# Fitting a nanobody to a MarR-type protein, side chain by side chain

The target, an HTH marR-type domain-containing protein: MKTEDRLGLLLWFRLSRFYNKSIRETNQHLKEWNVSAAQFDVLAQVGGHNRLTQQELGNKLFVTKGNITQLLNKMEQLEWIHREQEGTTKYISLTEKGKALYEEIVPPQETFQAEQFQNLNVEERHQLLKLLKKLQ

The starting binder, a 120-residue nanobody: QLQLVESGGGLVQPGGSLRLSCEASGFISSIRGAGWYRQAPGKQRELVAYITSRGSTYYADSVKGRFTISRDNAKNTVYLQMNSLRPEDTAIYYCAKLAIDEDGDPDLYWGKGTPVTVSS

Backbone model:
Amino acid sequence: MKTEDRLGLLLWFRLSRFYNKSIRETNQHLKEWNVSAAQFDVLAQVGGHNRLTQQELGNKLFVTKGNITQLLNKMEQLEWIHREQEGTTKYISLTEKGKALYEEIVPPQETFQAEQFQNLNVEERHQLLKLLKKLQ
Amino acid sequence: QLQLVESGGGLVQPGGSLRLSCEASGFISSIRGAGWYRQAPGKQRELVAYITSRGSTYYADSVKGRFTISRDNAKNTVYLQMNSLRPEDTAIYYCAKLAIDEDGDPDLYWGKGTPVTVSS
């Protein structure tokens, strides 16, 4: 095995371990609230923008690629979101319950995600971001 | 059953202050966070301030710097200190507490509301 191939495997292992640990902690946080990762994605996107069209939301979701209609129907049934028709456009916004839930889970999760990099100084975080962008 | 008892509303002049209180009783062990919502005539009810289960706070832009939410967990009471009140703050103020229901789902529980009128 070439030396450069071994480094690539070590990088893969370290990235995977870092990501998987972070995902386990995220899932524990969401489980405390009985919220799925897809539901979290919707709460975060809608709450961050006051309201969104359903098309805009679909374009912003990271975790959910299929069956967005079933996801939104469930969240409306739980009274976390409200859908409102204005002309031909359907808008999605958080309900009163959804806004309270947003405050409980979205800002703390964002803080947790940022803290996963606290062992790197600011220059190191910028370099990592630059390197990760080259891999995309 | 969870019951919320609000107090502290009333009539006040512009620039004045009020302190709202909301005490919980009943099945309080499921309570996580709490907030104050308000509804002005002809408008939708809006979240004014929220304190999370971990103690972090949220404020609507219209009240930042004037209102302060706090709580006393030993008394199961949440407070809203409202300073520099304006006529636009006139509304019915509702205490709400986010709790986990018997199915494990988050749900909001509401007080009956306390009216606040700010007028000269």

The site was mostly helical. One stretch of the target presented the charged residues Glu96, Lys97, Lys99, Glu103 and Glu104, with Ala100 and Leu101 among them. Beside it lay the target's Trp33 and two loop residues, Asn34 and Trp80. The nanobody met this surface with its three binding loops, CDR1 to CDR3, and part of its framework. Numbering runs sequentially along each chain and follows no antibody scheme.

Nothing was measured in a lab: every structure and outcome here was computed. A script chose the mutations and applied them to the best design so far, called the parent.

## Polar contacts in CDR3 and CDR1

The first design, D107W, put tryptophan in place of a CDR3 aspartate that formed a salt bridge with the target's Lys97. In this variant, the binder's predicted hold on the target was far weaker. No reliable binding pose emerged, so there were no new contacts to inspect. Losing the charge pair is a plausible cause, though the bulky ring may also have disturbed the loop.

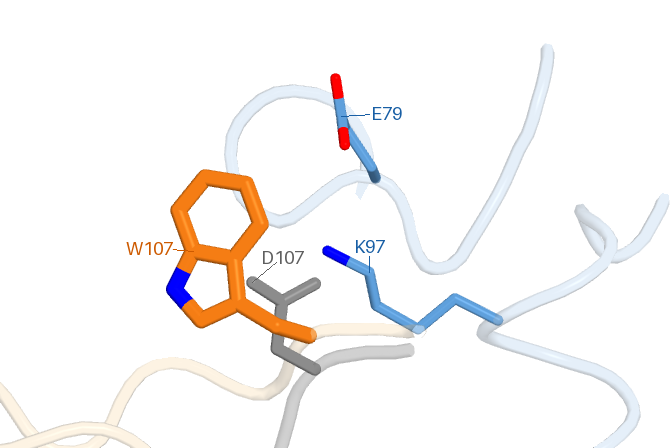
D107W overlaid on the parent's pose, with the old side chain in gray, the new one in orange, and target residues Glu79 and Lys97 in blue. Here and below, any dashes link polar atoms that lie close in one sampled model; the description keeps to bonds found in a majority of the models.

R32K+D105N changed Arg32 in CDR1, which rested against the target's Trp33, and Asp105 in CDR3, which hydrogen-bonded to the target's Asn34. With this pair, predicted binding improved, and the design became the parent. Lys32 and Asn105 kept the same partners, so the contacts did not explain the gain. Removing a negative charge may have suited this glutamate-rich site, but neither mutation was tested alone.

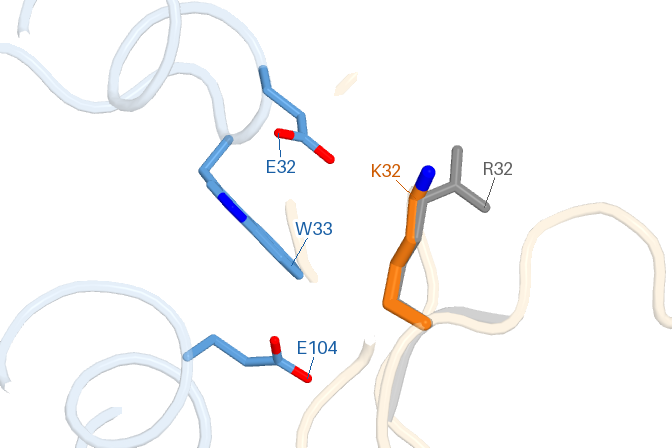
R32K beside the target's Glu32, Trp33 and Glu104.

## Around the target's Glu103 and Glu104

T52Y enlarged a CDR2 threonine that lay against the target's Glu103 and Glu104. The result for computed binding was a loss relative to the parent. Tyr52 still touched both glutamates, and the binder's Arg54 reached target Pro108, but the binder's Tyr37, Leu47 and Tyr50 each gave up a contact. The large ring probably nudged the nanobody out of its earlier seat.

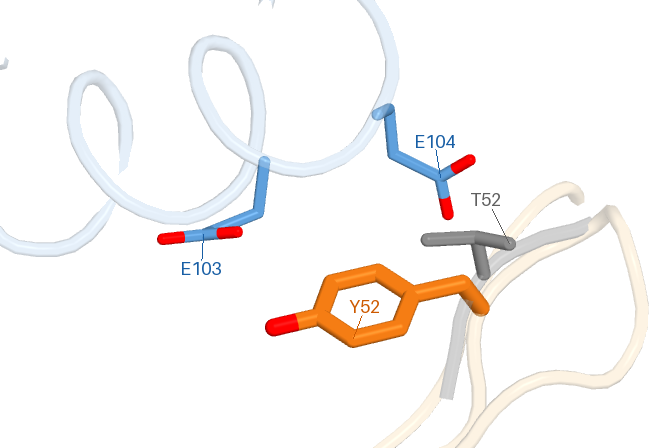
T52Y with the target's Glu103 and Glu104.

L98S shortened a CDR3 leucine nestled among the target's Trp33, Ala100 and Glu104. The nanobody ended up binding far worse in the prediction. Ser98 reached only Trp33, while the binder's Leu47 and Leu108 came away from target Lys99 and Glu96, respectively. A small polar side chain likely left a gap where leucine had buried nonpolar surface in the middle of the interface.

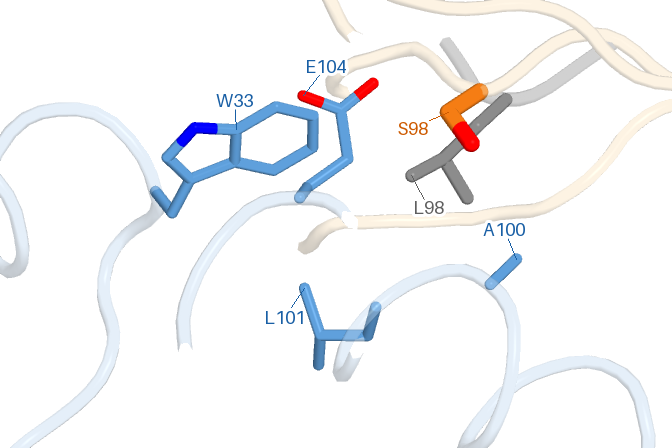
L98S among the target's Trp33, Ala100, Leu101 and Glu104.

R54Y replaced a CDR2 arginine that had no consistent partner on the target. Placed in the parent, it shifted predicted binding favorably and was carried forward. Tyr54 hydrogen-bonded to the backbone of target Glu103 and lay against Glu104 and Pro108. A tyrosine offers both a flat surface and a hydroxyl, and this new foothold apparently outweighed the contacts lost at the binder's Tyr37, Leu47 and Thr52.

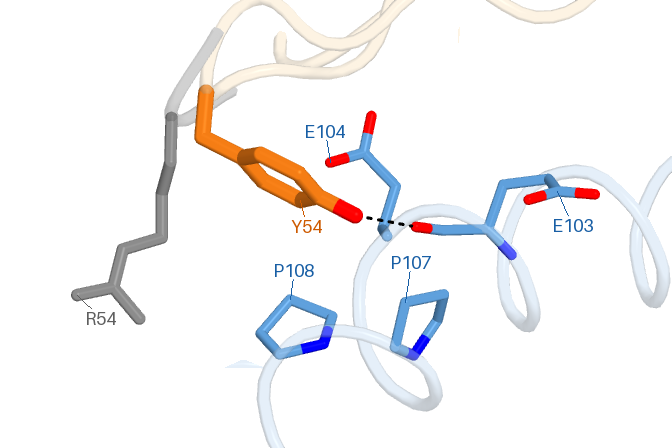
R54Y near the target's Glu103, Glu104, Pro107 and Pro108.

G33S+T52V altered Gly33 in CDR1, whose backbone hydrogen-bonded to target Glu104, and Thr52, which now leaned only on target Glu103. In this variant, the modelled grip was weaker. Val52 touched both glutamates and the binder's Tyr58 gained a hydrogen bond to Glu103, but Ser33 merely grazed Glu104, which also lost its bond from the binder's Tyr50. Disrupted hydrogen bonding around that carboxylate was the likely cost, and either mutation could have caused it.

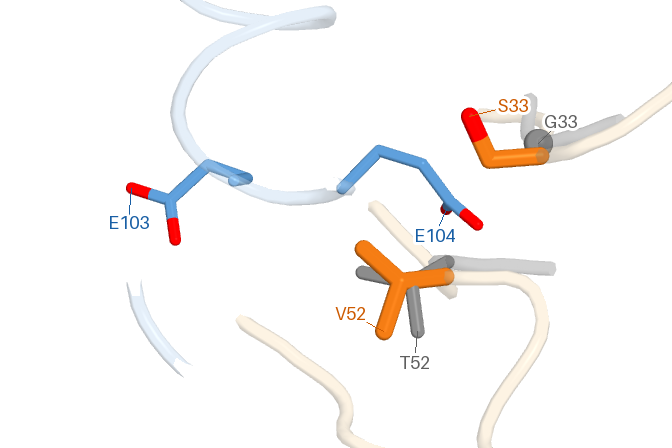
G33S+T52V beside the target's Glu103 and Glu104.

## CDR3, from the target's Trp33 to Lys97

G104Y+P106W brought two aromatic rings into CDR3. Gly104 had only brushed the target's Trp33 and Asn34, while Pro106 sat in a hydrophobic patch formed by target Trp33, Trp80 and Leu101. With both mutations, predicted binding weakened. Tyr104 bonded to Asn34 through its backbone, and Trp106 bonded to the backbone of Trp33 but missed Trp80. The binder's Leu98 and Ile100 left Trp33, and its Asn105 let go of Asn34, suggesting that the loop rearranged to house the extra bulk.

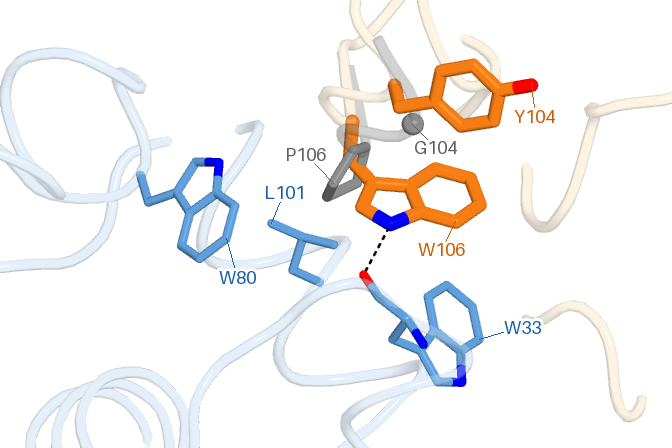
G104Y+P106W with the target's Trp33, Trp80 and Leu101.

G104I changed that lightly engaged glycine alone. The computed result was a large loss of binding relative to the parent. Ile104 made a backbone hydrogen bond to target Asn34, and some packing appeared elsewhere. However, the salt bridge from binder Arg45 to target Glu96 disappeared, along with contacts to target Ala100 and Glu103. Isoleucine branches close to the backbone and may have strained the loop, with effects that spread across the interface.

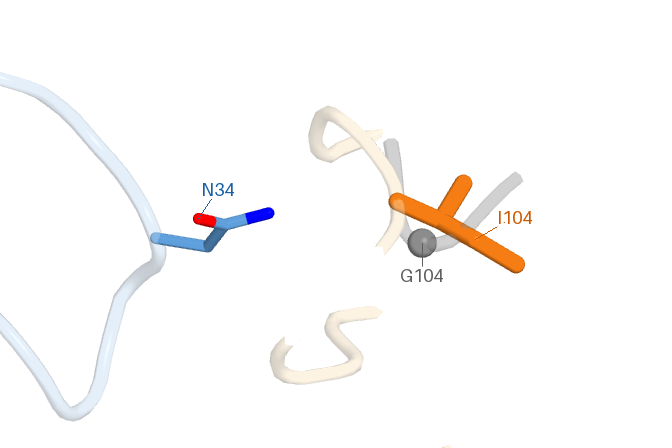
G104I next to the target's Asn34.

L108H swapped a CDR3 leucine that lay across the target's Glu96 and Lys97. Here the nanobody was predicted to bind far worse. It could not be placed on the target with confidence, leaving only chemistry to go on. Glutamate and lysine have nonpolar stems beneath their charged tips, and leucine probably covered these better than a flat, polar histidine could.

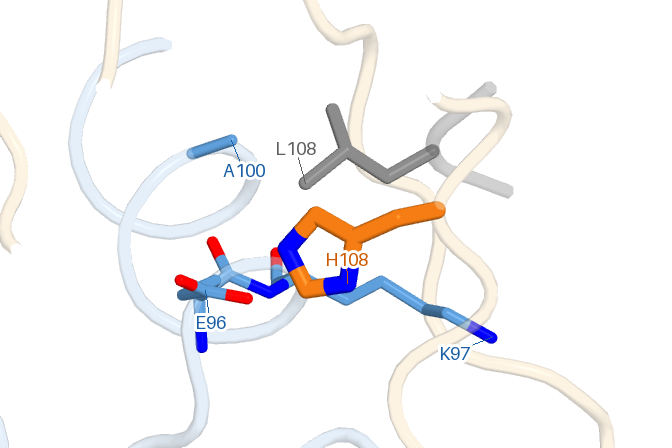
L108H overlaid on the parent's pose, with the target's Glu96, Lys97 and Ala100.

Y54T+P106F changed two loops at once. Tyr54 had engaged the target's Glu103, Glu104 and Pro108, and Pro106 had occupied the hydrophobic patch. Introduced into the parent, the pair shifted modelled binding unfavorably. Thr54 found no lasting partner, and Phe106 kept only target Trp33. Contacts returned at the binder's Tyr37, Leu47 and Thr52, but its Ile100 and Asn105 lost theirs. Both mutated positions shed interactions, so both may have contributed.

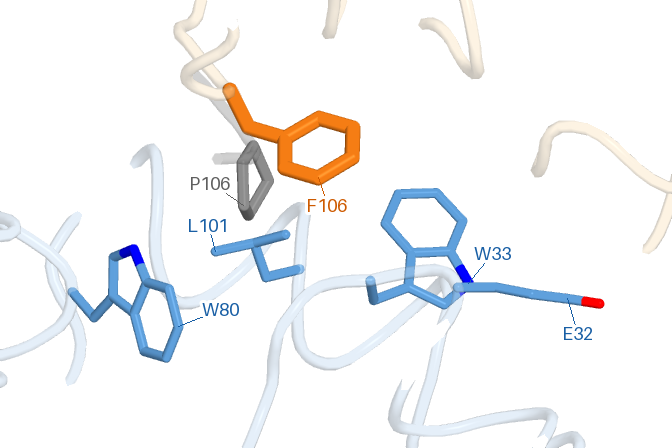
P106F among the target's Glu32, Trp33, Trp80 and Leu101.

G104F put phenylalanine at the glycine that skimmed target Trp33 and Asn34. In this variant, the predicted hold was essentially unchanged, and the parent stayed. Phe104 made the backbone bond to Asn34, while target Glu103 traded packing from binder Tyr50 for a hydrogen bond from Tyr58. Isoleucine had made the same Asn34 bond with a very different outcome, so side-chain shape seemed to matter more than that bond or size alone.

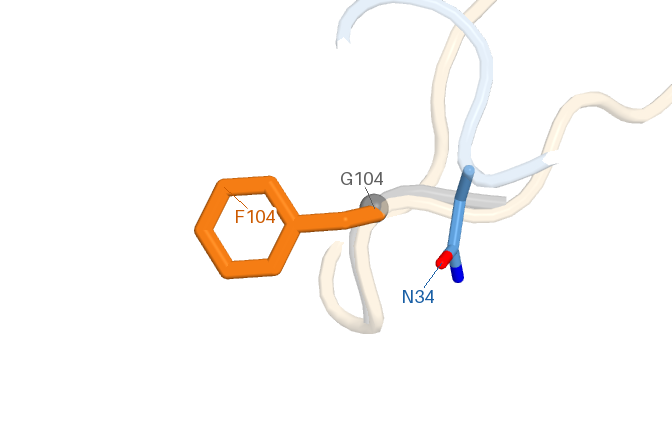
G104F next to the target's Asn34.

P106Q set a flexible, polar side chain where proline had met the target's Trp33, Trp80 and Leu101. With this mutation, computed binding weakened. Gln106 hydrogen-bonded to Trp80 and the backbone of Trp33, and its own backbone bonded to target Lys97, but it no longer packed against Trp33. New hydrogen bonds must repay the cost of taking polar groups out of water. These may not have covered both that cost and the loss of proline's rigidity.

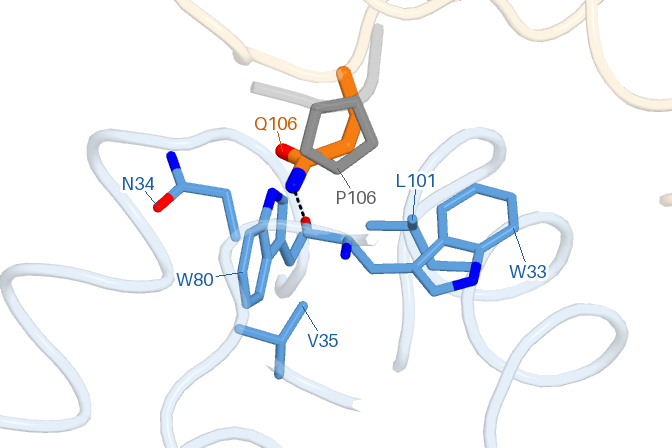
P106Q with the target's Trp33, Asn34, Val35, Trp80 and Leu101.

D107P+L108D replaced both the aspartate paired with target Lys97 and the leucine lying over target Glu96 and Lys97. Predicted binding fell far below the parent's. The variant had no dependable pose, as with the earlier single mutations at these positions. Proline cannot form a salt bridge, and Asp108 would bring a negative charge close to Glu96, so either could have been responsible.

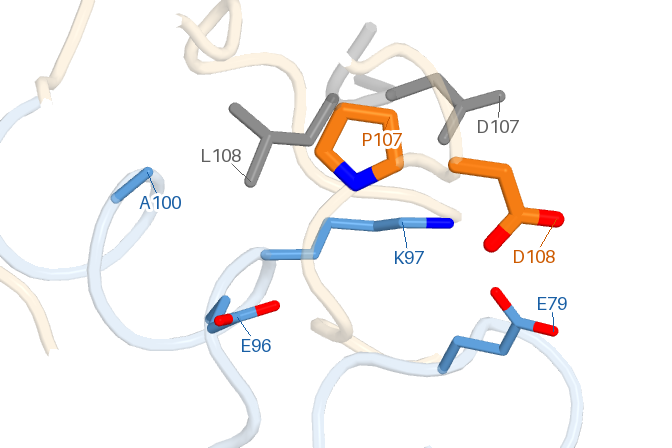
D107P+L108D overlaid on the parent's pose, with the target's Glu79, Glu96, Lys97 and Ala100.

## Binder position 52 and the neighboring loops

T52N+P106W changed the threonine touching target Glu103 and the proline in the hydrophobic patch. The nanobody ended up with about the same predicted binding, and the parent was retained. Asn52 hydrogen-bonded to the backbone of Glu103, and Trp106 spread across target Trp33, Leu101, Glu104 and Ile105. Meanwhile, binder Lys32 moved from Trp33 to Glu104, and binder Tyr54 released both glutamates. Gains and losses appeared to cancel. Tryptophan at 106 was tolerated in this pairing, though its own effect was never isolated.

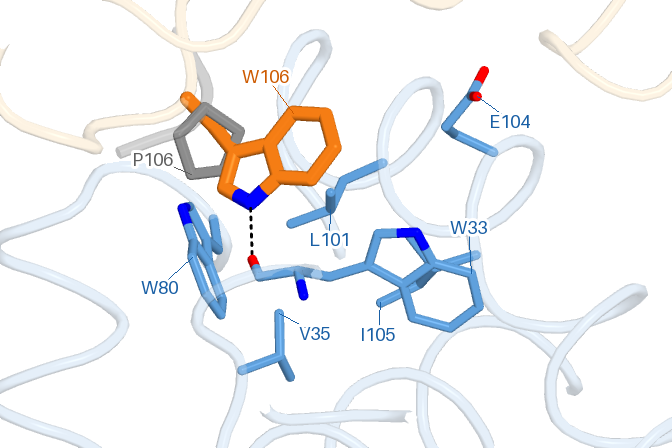
P106W among the target's Trp33, Val35, Trp80, Leu101, Glu104 and Ile105.

A34G+T52S trimmed a methyl group from each of two residues: Ala34 in CDR1, which had no regular target contact, and Thr52, beside target Glu103. Added to the parent, the pair moved predicted binding in a favorable direction, and both mutations were kept. Gly34 still made no stable contact, while Ser52 settled against target Glu104. The binder's Tyr54 exchanged its glutamate contacts for a hydrogen bond to target His29, and framework residues Tyr37 and Arg45 regained contacts with target Glu96. Smaller side chains may have let the nanobody seat more comfortably, but the credit belongs to the pair.

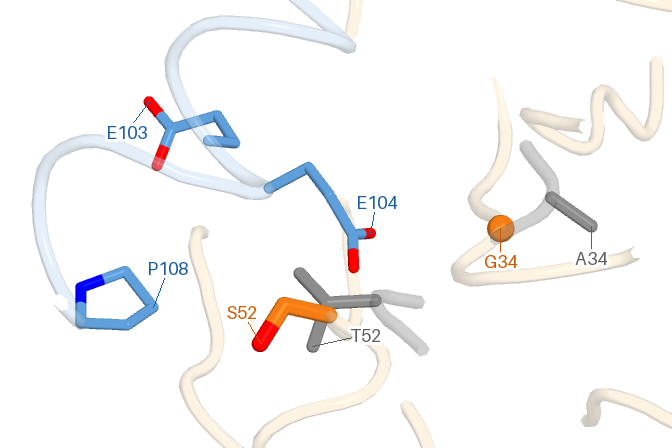
A34G+T52S with the target's Glu103, Glu104 and Pro108.

## The target's Trp33 and Glu96 flanks

K32N+G104L replaced the lysine resting on target Trp33 and the glycine at the fringe of Trp33 and Asn34. In this variant, the expected hold on the target was weaker. Asn32 had no steady partner, while Leu104 made the familiar backbone bond to Asn34. Despite new contacts with target Glu32 and Leu78, the binder's Gly33, Tyr54 and Asn105 lost hydrogen bonds to target Glu104, Trp33 and Asn34, respectively. A loosened CDR1 and a shifted CDR3 were both plausible causes.

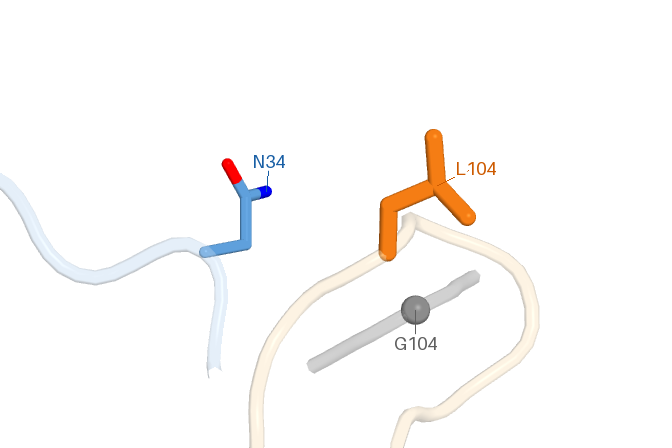
G104L next to the target's Asn34.

I100N+L108F changed two aliphatic CDR3 residues. Ile100 had touched target Trp33, and Leu108 by now covered target Glu96, Lys97 and Ala100. With these mutations, predicted binding weakened sharply. Asn100 traded its packing for a hydrogen bond to the backbone of target Glu32. Phe108 kept leucine's partners, but binder Arg45 lost both its packing and its salt bridge with Glu96, and binder Tyr54 lost its bond to Trp33. Uncovering Trp33, crowding near Glu96, or both could account for the drop.

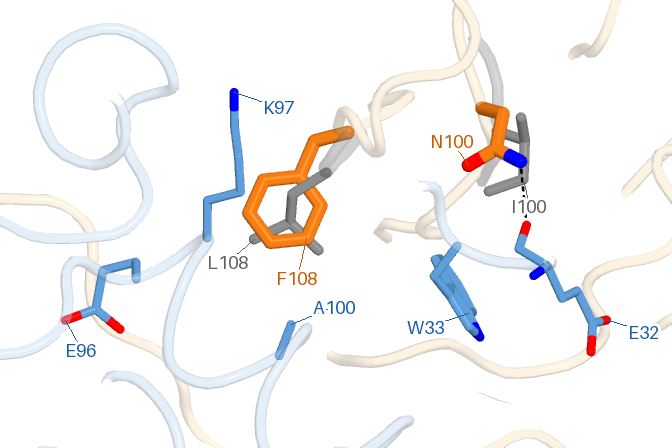
I100N+L108F with the target's Glu32, Trp33, Glu96, Lys97 and Ala100.

## The whole interface

The best design was R32K+A34G+T52S+R54Y+D105N. It had a confidently modelled interface and was predicted to bind far better than the starting nanobody.

Its sequence: QLQLVESGGGLVQPGGSLRLSCEASGFISSIKGGGWYRQAPGKQRELVAYISSYGSTYYADSVKGRFTISRDNAKNTVYLQMNSLRPEDTAIYYCAKLAIDEDGNPDLYWGKGTPVTVSS

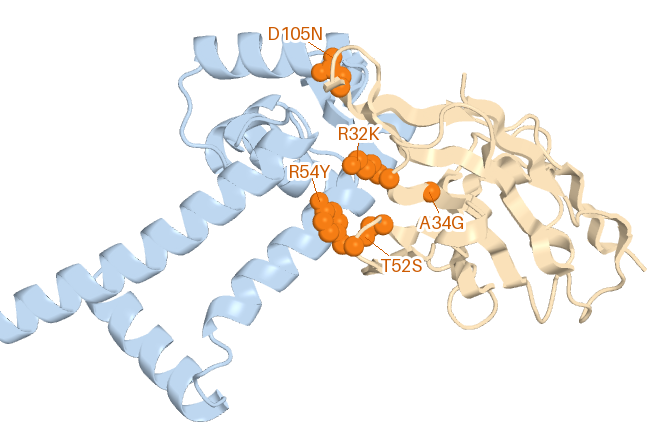
The whole final complex, with the target in pale blue, the binder in pale orange, and side chains that differ from the start as orange spheres.

The predictions favor a binder that covers the target's Trp33, Trp80 and Leu101 with compact nonpolar side chains, here Leu98, Ile100 and Pro106. At the edge of that patch, they favor the binder's Lys32 and Asn105 as a pair, facing target Trp33 and Asn34. At the target's Glu96 and Lys97, they favor complementary charges from binder Arg45 and Asp107, with Leu108 over the side-chain stems and Tyr37 and Trp110 alongside. Every design that changed binder position 98, 107 or 108 suffered a large predicted loss.

Around the target's Glu104, the preferred arrangement keeps hydrogen bonds from binder Gly33, Tyr50 and Ser53, with small residues at 34 and 52. Binder position 54 suits a tyrosine, which in the best design bonded to target His29 and Trp33 while touching Pro108.

The predictions argue against a tyrosine at binder position 52, an isoleucine at 104, and polar replacements for the nonpolar CDR3 contacts. Several such designs gained interactions and still fared worse, so each new contact needs weighing against what it displaces.